# Reading an Acidic Patch: An Antibody Against a NusA N-Terminal Domain

## The site and its chemical problem

The target was the NusA N-terminal domain-containing protein from Coprobacillaceae; NusA proteins are bacterial transcription factors that work with RNA polymerase.

Target sequence: MASNRKFMSALNALCEEKGIEKDVFLEMLKESIAKAYKKNYMVPEANVRVEINEKTGKIRLFEIRTVVDDLEDEDLEVSLDEAHDINPNYQVGDIVETESDVD

The binder was an antibody Fv, with a heavy chain (HC) and a light chain (LC), each numbered sequentially from its first residue.

Starting antibody: VH: QVQLQQSGAELMKPGASVKISCKATGYKVKASPLEWVKQRPGHGLEWIGEIYPRRGEINYNEKFKGKATFTADTSSNTAYMQLSSLTSEDSAVYYCARRRRLGTNYIDYWGQGTSVTVSS VL: DIKMTQSPSSMYASLGERVTITCKASQDIIKLLSWFQQKPGKSPKTLIYRASKLMDGVPSRFSGSGSGQDYSLTISSLEYEDMGIYYCLQDRALPLTFGSGTKLEIK

The problem was charge. The target's loop from Asp70 to Asp75 is almost entirely acidic, and Glu63, Glu82, Glu99, Asp101 and Asp103 add to it. One basic residue, Arg65, sits among them, and beside them lies a less charged patch around Tyr37, Asn40, Tyr41 and Met42. The starting antibody met the acids with HC Lys28, Arg54, Arg55, Arg100 and Arg101, and with LC Lys31, Arg50 and Lys53. Which of those charges mattered, and what belonged between them?

The poses and the binding changes described here are a computer model's predictions, and nobody has measured them. Each design is compared with the reference, meaning the best design up to that point.

## The third heavy-chain loop

The first design carried HC Arg100→Lys in CDR-H3, and the model flagged it as a possible affinity gain. Arg100 had formed salt bridges with target Glu74 and Glu82; Lys100 made only slight contact with either. Elsewhere, HC Asn105 gained an H-bond to the backbone of target Tyr41. Lysine kept the positive charge, but the contacts alone don't explain the gain. Lys100 entered the reference.

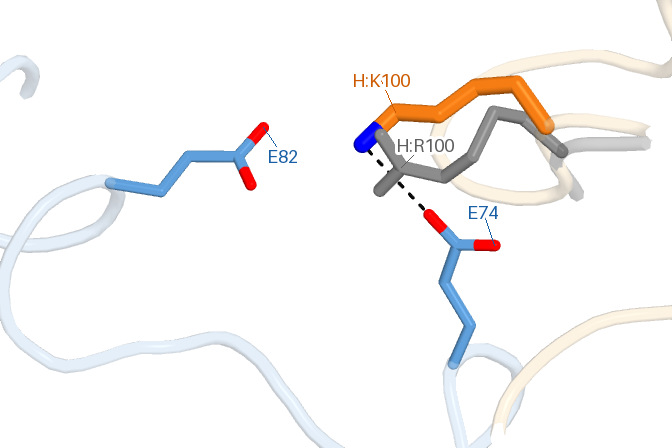
HC Arg100→Lys, with the old side chain in gray, the new one in orange and target Glu74 and Glu82 in blue. Here and below, any dashes link polar atoms that lie close in one sampled model; the text goes by what most predictions agree on, which may be fewer bonds.

Next came HC Gly103→Asn, three positions along the same loop. Under this mutation, predicted affinity for the target went up. The backbone H-bond from position 103 to target Glu63 stayed, and the asparagine side chain added one to the backbone of Glu99. Salt bridges also appeared from HC Arg55 to Glu45 and from LC Lys31 to Asp103. A plausible reason is that asparagine offered a polar side chain where glycine had none. Asn103 was carried forward.

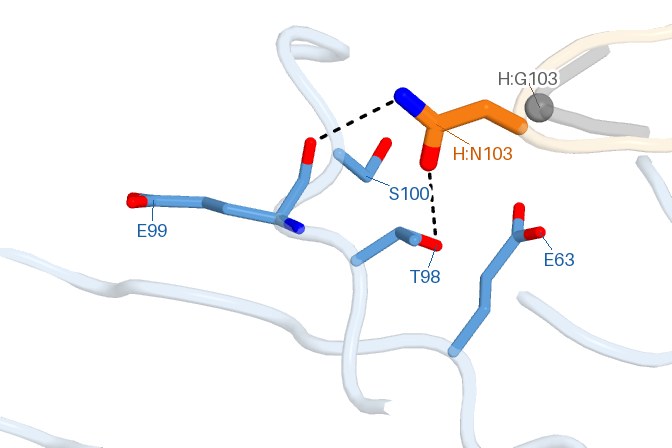
HC Gly103→Asn, with target Glu63, Thr98, Glu99 and Ser100.

HC Ile107→Lys changed a residue near the end of CDR-H3. The predicted verdict was stabilizing for binding, although position 107 had no steady target contact before or after. Around it, HC Arg55 gained a salt bridge with target Asp75, Arg101 gained one with Glu74, and Leu102 packed against Glu74. In exchange, Lys100 lost its salt bridge with Glu82, and Arg101 lost its packing on Met42 and its H-bond to that residue's backbone. Another positive charge may have suited so acidic a target at longer range, but the contacts can't confirm it. Lys107 joined the reference.

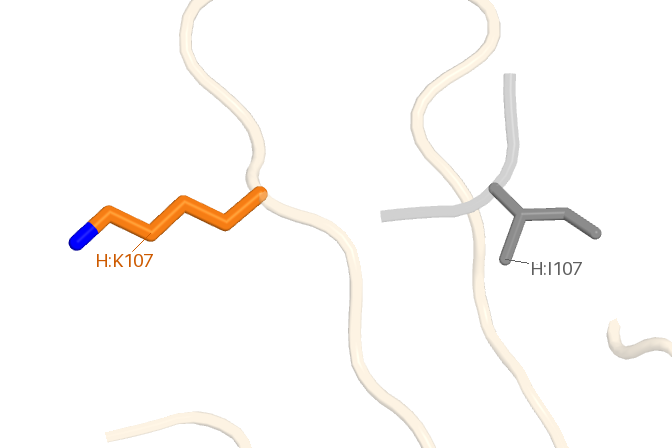
HC Ile107→Lys, with the old binder laid onto the new pose; no target residue is close enough to be drawn.

## Across the heavy-chain loops

Attention moved to CDR-H1 with HC Ala31→Asn. The model judged this binder likely to be far looser than the reference, which stayed as it was. Ala31 had packed against target Leu71 and Glu72, and its backbone had paired with that of Glu74. The mutant had no reliable pose, so there were no new contacts to read. One possibility is that a polar side chain fitted poorly where a small nonpolar one had packed.

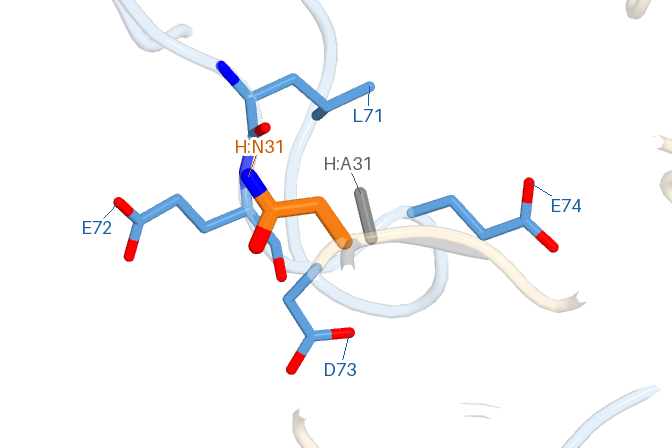
HC Ala31→Asn laid onto the earlier design's pose, with target Leu71, Glu72, Asp73 and Glu74.

HC Asn103→Arg returned to a position already changed once. Introduced into this binder, it was predicted to impair binding to the target severely, and Asn103 was kept. Asparagine had packed on target Glu63 and Thr98; arginine instead lay close to Arg65, the site's own positive charge. HC Tyr52 gained an H-bond to Asp73, while Arg101 lost its salt bridge with Glu74 and Leu102 its packing there. Repulsion between the two arginines was the likely problem.

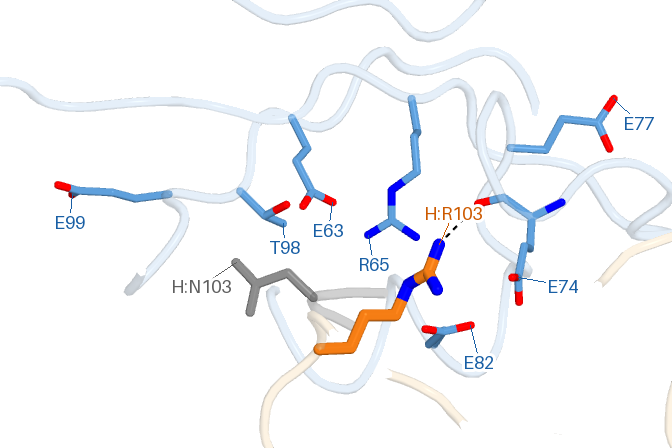
HC Asn103→Arg, with target Glu63, Arg65, Glu74, Glu77, Glu82, Thr98 and Glu99.

With HC Tyr106→Arg, the binder's engagement with the target was predicted to be preserved, at about the level of the reference, which didn't change. Tyr106 had packed on target Glu82; Arg106 formed salt bridges with Glu74 and Glu82 and packed on Glu74. HC Asn103 also gained packing on Ser100. Against that, HC Lys28 lost packing on Asp70, Ser32 its H-bond to Glu74, and Arg55 its salt bridge with Asp75. The new charge pairs were probably offset by those losses.

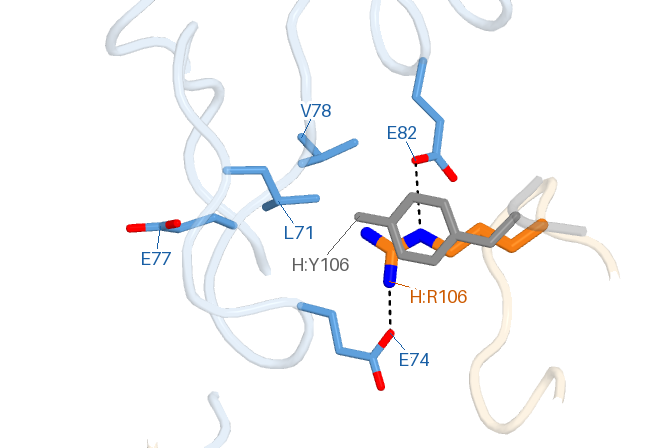
HC Tyr106→Arg, with target Leu71, Glu74, Glu77, Val78 and Glu82.

In CDR-H2, HC Arg55→Gly was flagged as a possible affinity loss, and a large one, so Arg55 stayed. This arginine had made salt bridges with target Glu45, Asp73 and Asp75 and had packed on Glu45. Glycine made no steady contact. HC Lys30 gained packing on Glu72, but H-bonds from Ser32 to Glu74 and from Tyr52 to Asp75 disappeared, as did the Arg101 salt bridge with Glu74. The simplest inference is that one positive side chain had been answering several acids, and glycine could answer none.

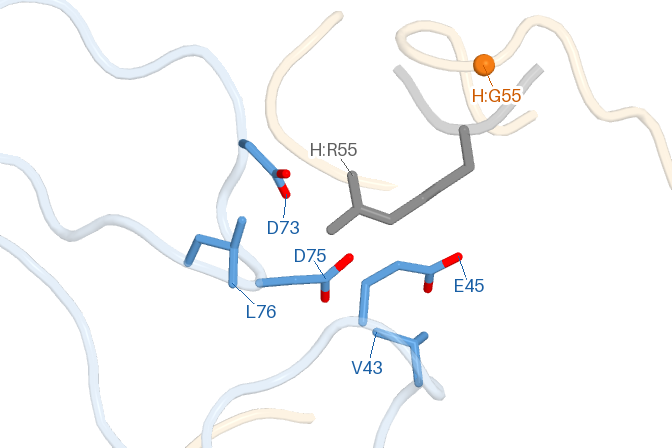
HC Arg55→Gly, with target Val43, Glu45, Asp73, Asp75 and Leu76.

## Heavy and light chains together

The next design combined HC Leu34→Met, HC Leu102→Phe, HC Asp108→Arg and LC Leu96→Pro. Under this set, predicted affinity for the target went up, and all four mutations were carried forward. Only position 102 touched the target steadily: leucine had packed on Arg65 and Glu74, phenylalanine on Arg65 and Thr98. HC Lys100 regained its salt bridge with Glu82, and Arg101 formed one with Glu63 while sitting close to the like-charged Arg65. Salt bridges to Glu74 from HC Arg98 and Arg101 were lost, along with Tyr106 packing on Glu82. The larger aromatic side chain may have helped, but nothing here separated the four.

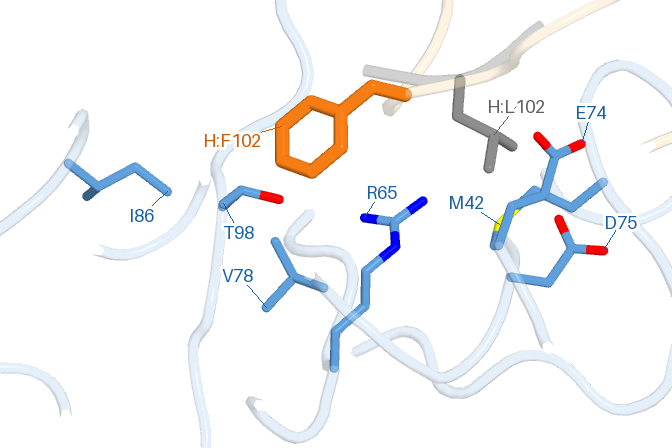
HC Leu102→Phe, with target Met42, Arg65, Glu74, Asp75, Val78, Ile86 and Thr98.

Another set followed: HC Lys30→Arg, HC Ser32→Thr, HC Thr104→Asp and LC Arg50→Lys. The predicted verdict was destabilizing for binding, and the reference held. Arg30 kept the salt bridge with target Glu72. Thr32 packed on Glu74 where serine had made an H-bond. LC Lys50 kept the salt bridge with Asp101 but lost the H-bond to its backbone. Thr104 had packed on Tyr37, Tyr41 and Val102 and H-bonded to Asp101; Asp104 H-bonded to Ser100 and to the backbone of Asp101, yet lay close to the acids Glu63 and Asp101. HC Tyr52 swapped packing on Asp75 for an H-bond to Asp73, Arg101 gained an H-bond to Tyr37, and Phe102 packed on Val78. Acid facing acid is a reasonable suspect, though the set was never split.

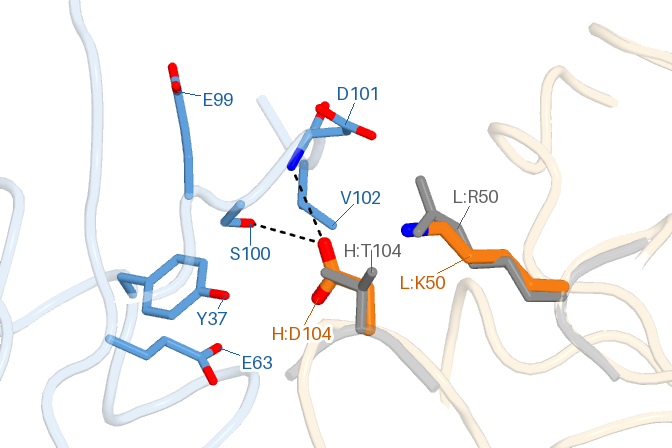
HC Thr104→Asp and LC Arg50→Lys, with the old binder laid onto the new pose and target Tyr37, Glu63, Glu99, Ser100, Asp101 and Val102.

The following design took HC Lys100→Val, HC Arg101→Val, HC Thr104→Gly and LC Leu32→Trp. The model rated this binder likely to be far looser than the reference, so none was kept. Lys100 had bridged to target Glu82. Arg101 had bridged to Glu63 and Asp75, packed on Met42, and H-bonded to Tyr41's backbone and, through its own backbone, to Glu74. Both valines, and Gly104, were left with only slight contacts. LC Trp32 still packed on Tyr41, as leucine had. Packing by HC Tyr52 on Asp75, HC Asn103 on Glu63 and LC Ile30 on Tyr41 also went. Removing two positive charges from an acidic site probably contributed, but the shares can't be assigned.

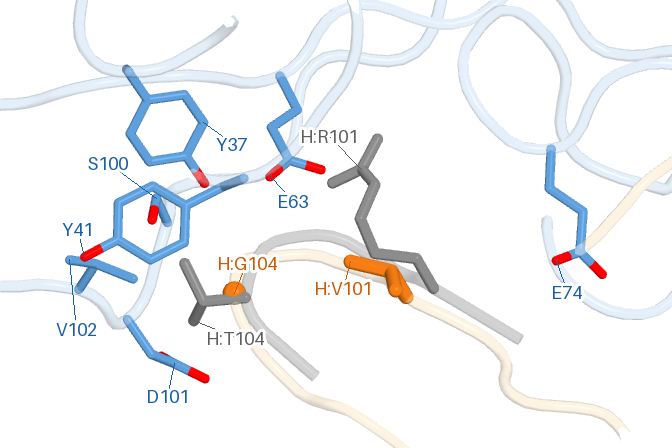
HC Arg101→Val and HC Thr104→Gly, with target Tyr37, Tyr41, Glu63, Glu74, Ser100, Asp101 and Val102.

## Around the tip and stem of CDR-H3

HC Asn105→Asp was introduced alone, and it was predicted to improve binding to the target. Asp105 therefore replaced Asn105 in the reference. Neither residue made steady target contact; the one listed change was LC Leu94 packing on target Met42. A new negative charge isn't an obvious asset here, and the contacts leave the gain unexplained.

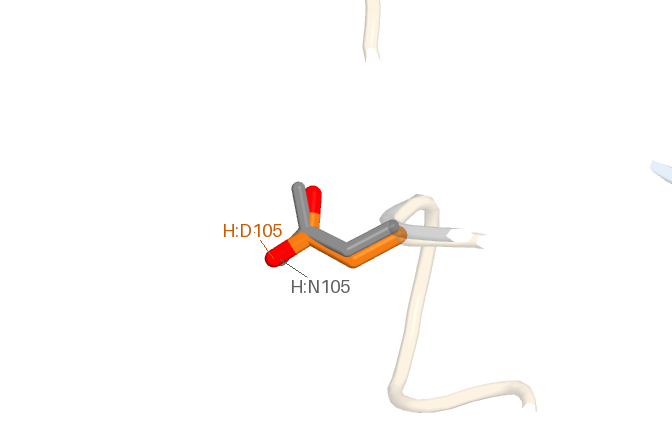
HC Asn105→Asp; no target residue is close enough to be drawn.

With HC Arg99→Lys, the binder's engagement with the target was predicted to be impaired, and Arg99 stayed. Both side chains made only slight contact with target Glu74. HC Tyr52 gained an H-bond to Asp73 and Arg55 a salt bridge with Glu45, but HC Glu57 came close to the like-charged Glu45. In CDR-H1, Lys28 lost packing on Asp70 and Glu72, and Ala31 lost packing on Leu71. Since the charge was unchanged, the lost packing may be the better clue.

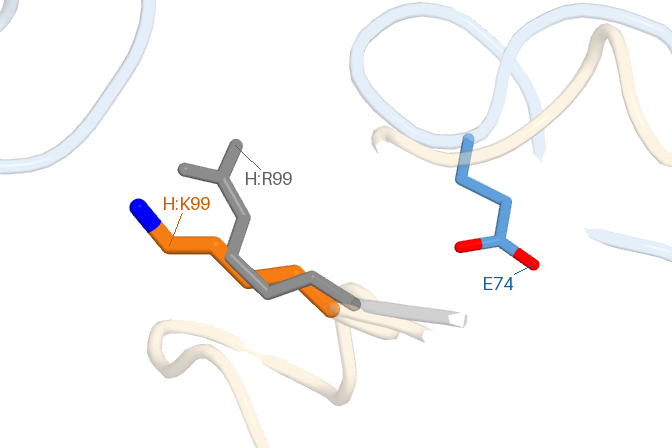
HC Arg99→Lys, with target Glu74.

## The second heavy-chain loop and the light chain

HC Tyr52→Phe removed a hydroxyl in CDR-H2 and was flagged as a possible no-op for affinity. Tyr52 remained in the reference. It had H-bonded to target Asp75 and packed on it; Phe52 touched Glu74 and Asp75 only slightly. The hydroxyl's H-bond apparently added little to the prediction, while an aromatic ring was present in both versions.

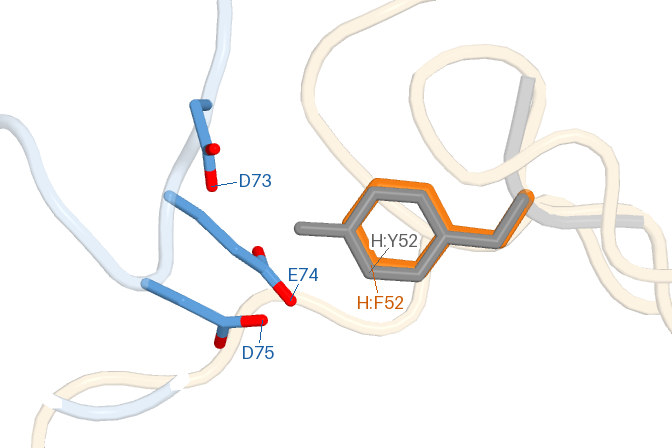
HC Tyr52→Phe, with target Asp73, Glu74 and Asp75.

On the light chain, CDR-L3 received LC Arg92→Glu. Under this mutation, predicted affinity for the target went down, and Arg92 was retained. Arginine had H-bonded to both the side chain and the backbone of target Asn40; glutamate made no steady contact. HC Arg55 exchanged packing on Glu45 for a salt bridge with it and packing on Val43. HC Arg101 lost its packing on Val43 but gained an H-bond to Tyr41's backbone, which HC Tyr106 gave up. Losing the Asn40 H-bonds while adding negative charge likely explains the drop.

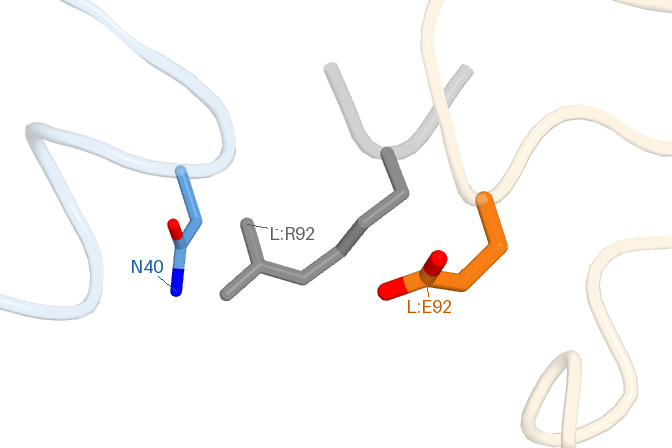
LC Arg92→Glu, with target Asn40.

Then came HC Tyr52→Leu, HC Arg101→Tyr, LC Ile30→Leu and LC Leu94→Lys together. The predicted verdict was strongly destabilizing for binding, and the reference stood. Tyr52 had contacted target Asp75; Arg101 had bridged to Glu63 and Asp75, packed on Val43 and H-bonded through its backbone to Glu74; LC Ile30 had packed on Tyr41, and LC Leu94 on Met42. The new pose was too uncertain to show what replaced these. Loss of the charge at position 101 is a fair suspect, but not an isolated one.

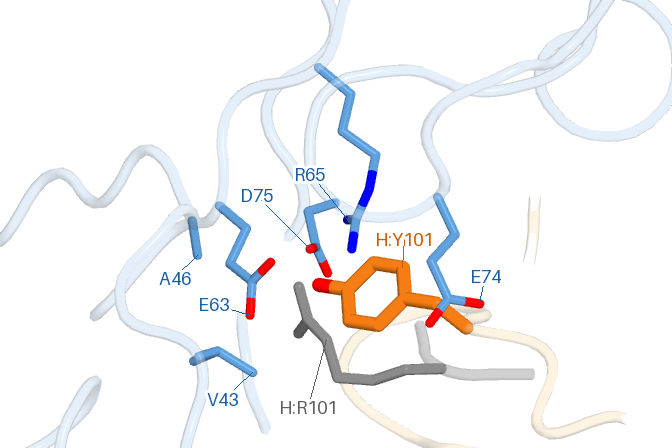
HC Arg101→Tyr laid onto the earlier design's pose, with target Val43, Ala46, Glu63, Arg65, Glu74 and Asp75.

## Facing the acidic loop

HC Arg54→Ser tested the arginine beside Arg55. The model placed this binder likely on par with the reference, which kept Arg54. Arginine had packed on target Asp73 and bridged to it; Ser54 H-bonded to the backbone of Glu72 instead. HC Arg55 gained packing on Asp75, and Asn103 on Ser100. These new contacts may have made up for the lost charge pair.

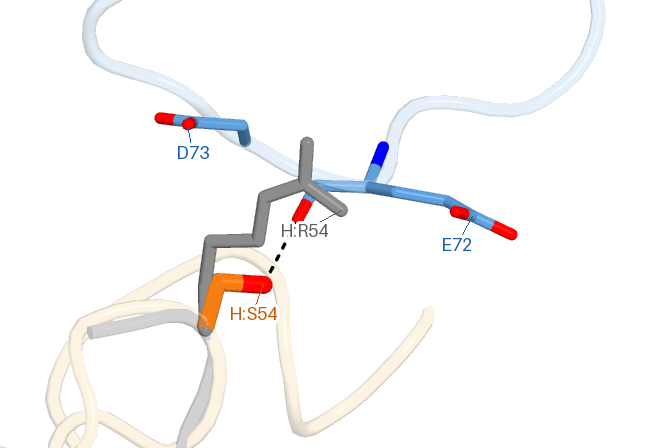
HC Arg54→Ser, with target Glu72 and Asp73.

HC Ala31→Val revisited CDR-H1. Introduced into this binder, it was predicted to have essentially no effect on binding to the target, and Ala31 stayed. Valine packed on target Leu71, Glu72 and Glu74, but the backbone pairing with Glu74 was no longer seen, and HC Lys28 lost its packing on Asp70 and Glu72. Valine is larger than alanine but still nonpolar, which suggests that polarity, more than added size, was the trouble with asparagine here.

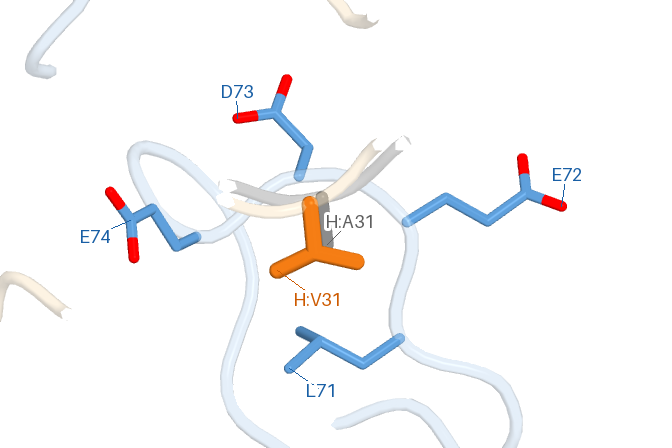
HC Ala31→Val, with target Leu71, Glu72, Asp73 and Glu74.

## The assembled complex

The overall best was the reference set by HC Asn105→Asp. It combined HC Met34, Lys100, Phe102, Asn103, Asp105, Lys107 and Arg108 with LC Pro96, and was predicted to bind far better than the starting antibody.

Best design: VH: QVQLQQSGAELMKPGASVKISCKATGYKVKASPMEWVKQRPGHGLEWIGEIYPRRGEINYNEKFKGKATFTADTSSNTAYMQLSSLTSEDSAVYYCARRKRFNTDYKRYWGQGTSVTVSS VL: DIKMTQSPSSMYASLGERVTITCKASQDIIKLLSWFQQKPGKSPKTLIYRASKLMDGVPSRFSGSGSGQDYSLTISSLEYEDMGIYYCLQDRALPPTFGSGTKLEIK

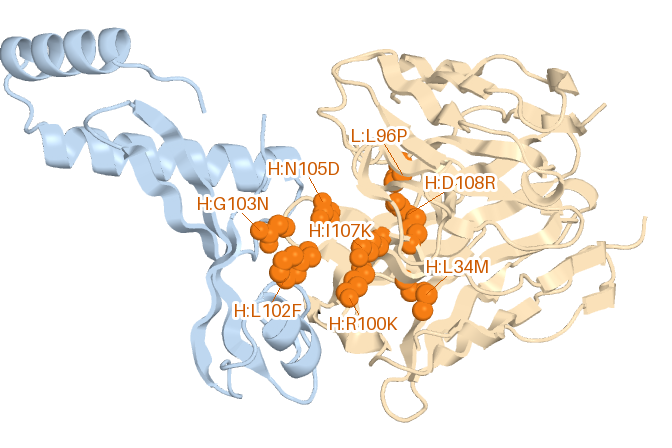
The whole final complex, with the target in pale blue, the binder in pale orange and the side chains that differ from the start as orange spheres.

## What this target wants from a binder

The predictions favor positive side chains against the acidic loop, but not equally everywhere. HC Arg55 was the clearest anchor, since removing it alone cost a great deal, whereas neighboring Arg54 could become serine at little cost. Lysine was favored over arginine at HC 100, yet arginine over lysine at HC 99, so the two aren't interchangeable. HC Arg101 looks important, but it was replaced only alongside other residues.

Between the charges, HC 31 favors a small or modest nonpolar residue and disfavors asparagine. HC 103 favors asparagine over glycine, and arginine is best avoided there, close to target Arg65. HC 52 accepts tyrosine or phenylalanine, and HC 106 accepts tyrosine or arginine. Phenylalanine at HC 102 came with a favorable set, so its own share is unknown.

On the light chain, Arg92 is worth keeping for target Asn40, and glutamate is disfavored there. Acid at HC 104 is a risk, though it was tried only in a set. Yet aspartate at HC 105 and lysine at HC 107 were each favored without touching the target, a reminder that a list of contacts doesn't capture everything the model rewards.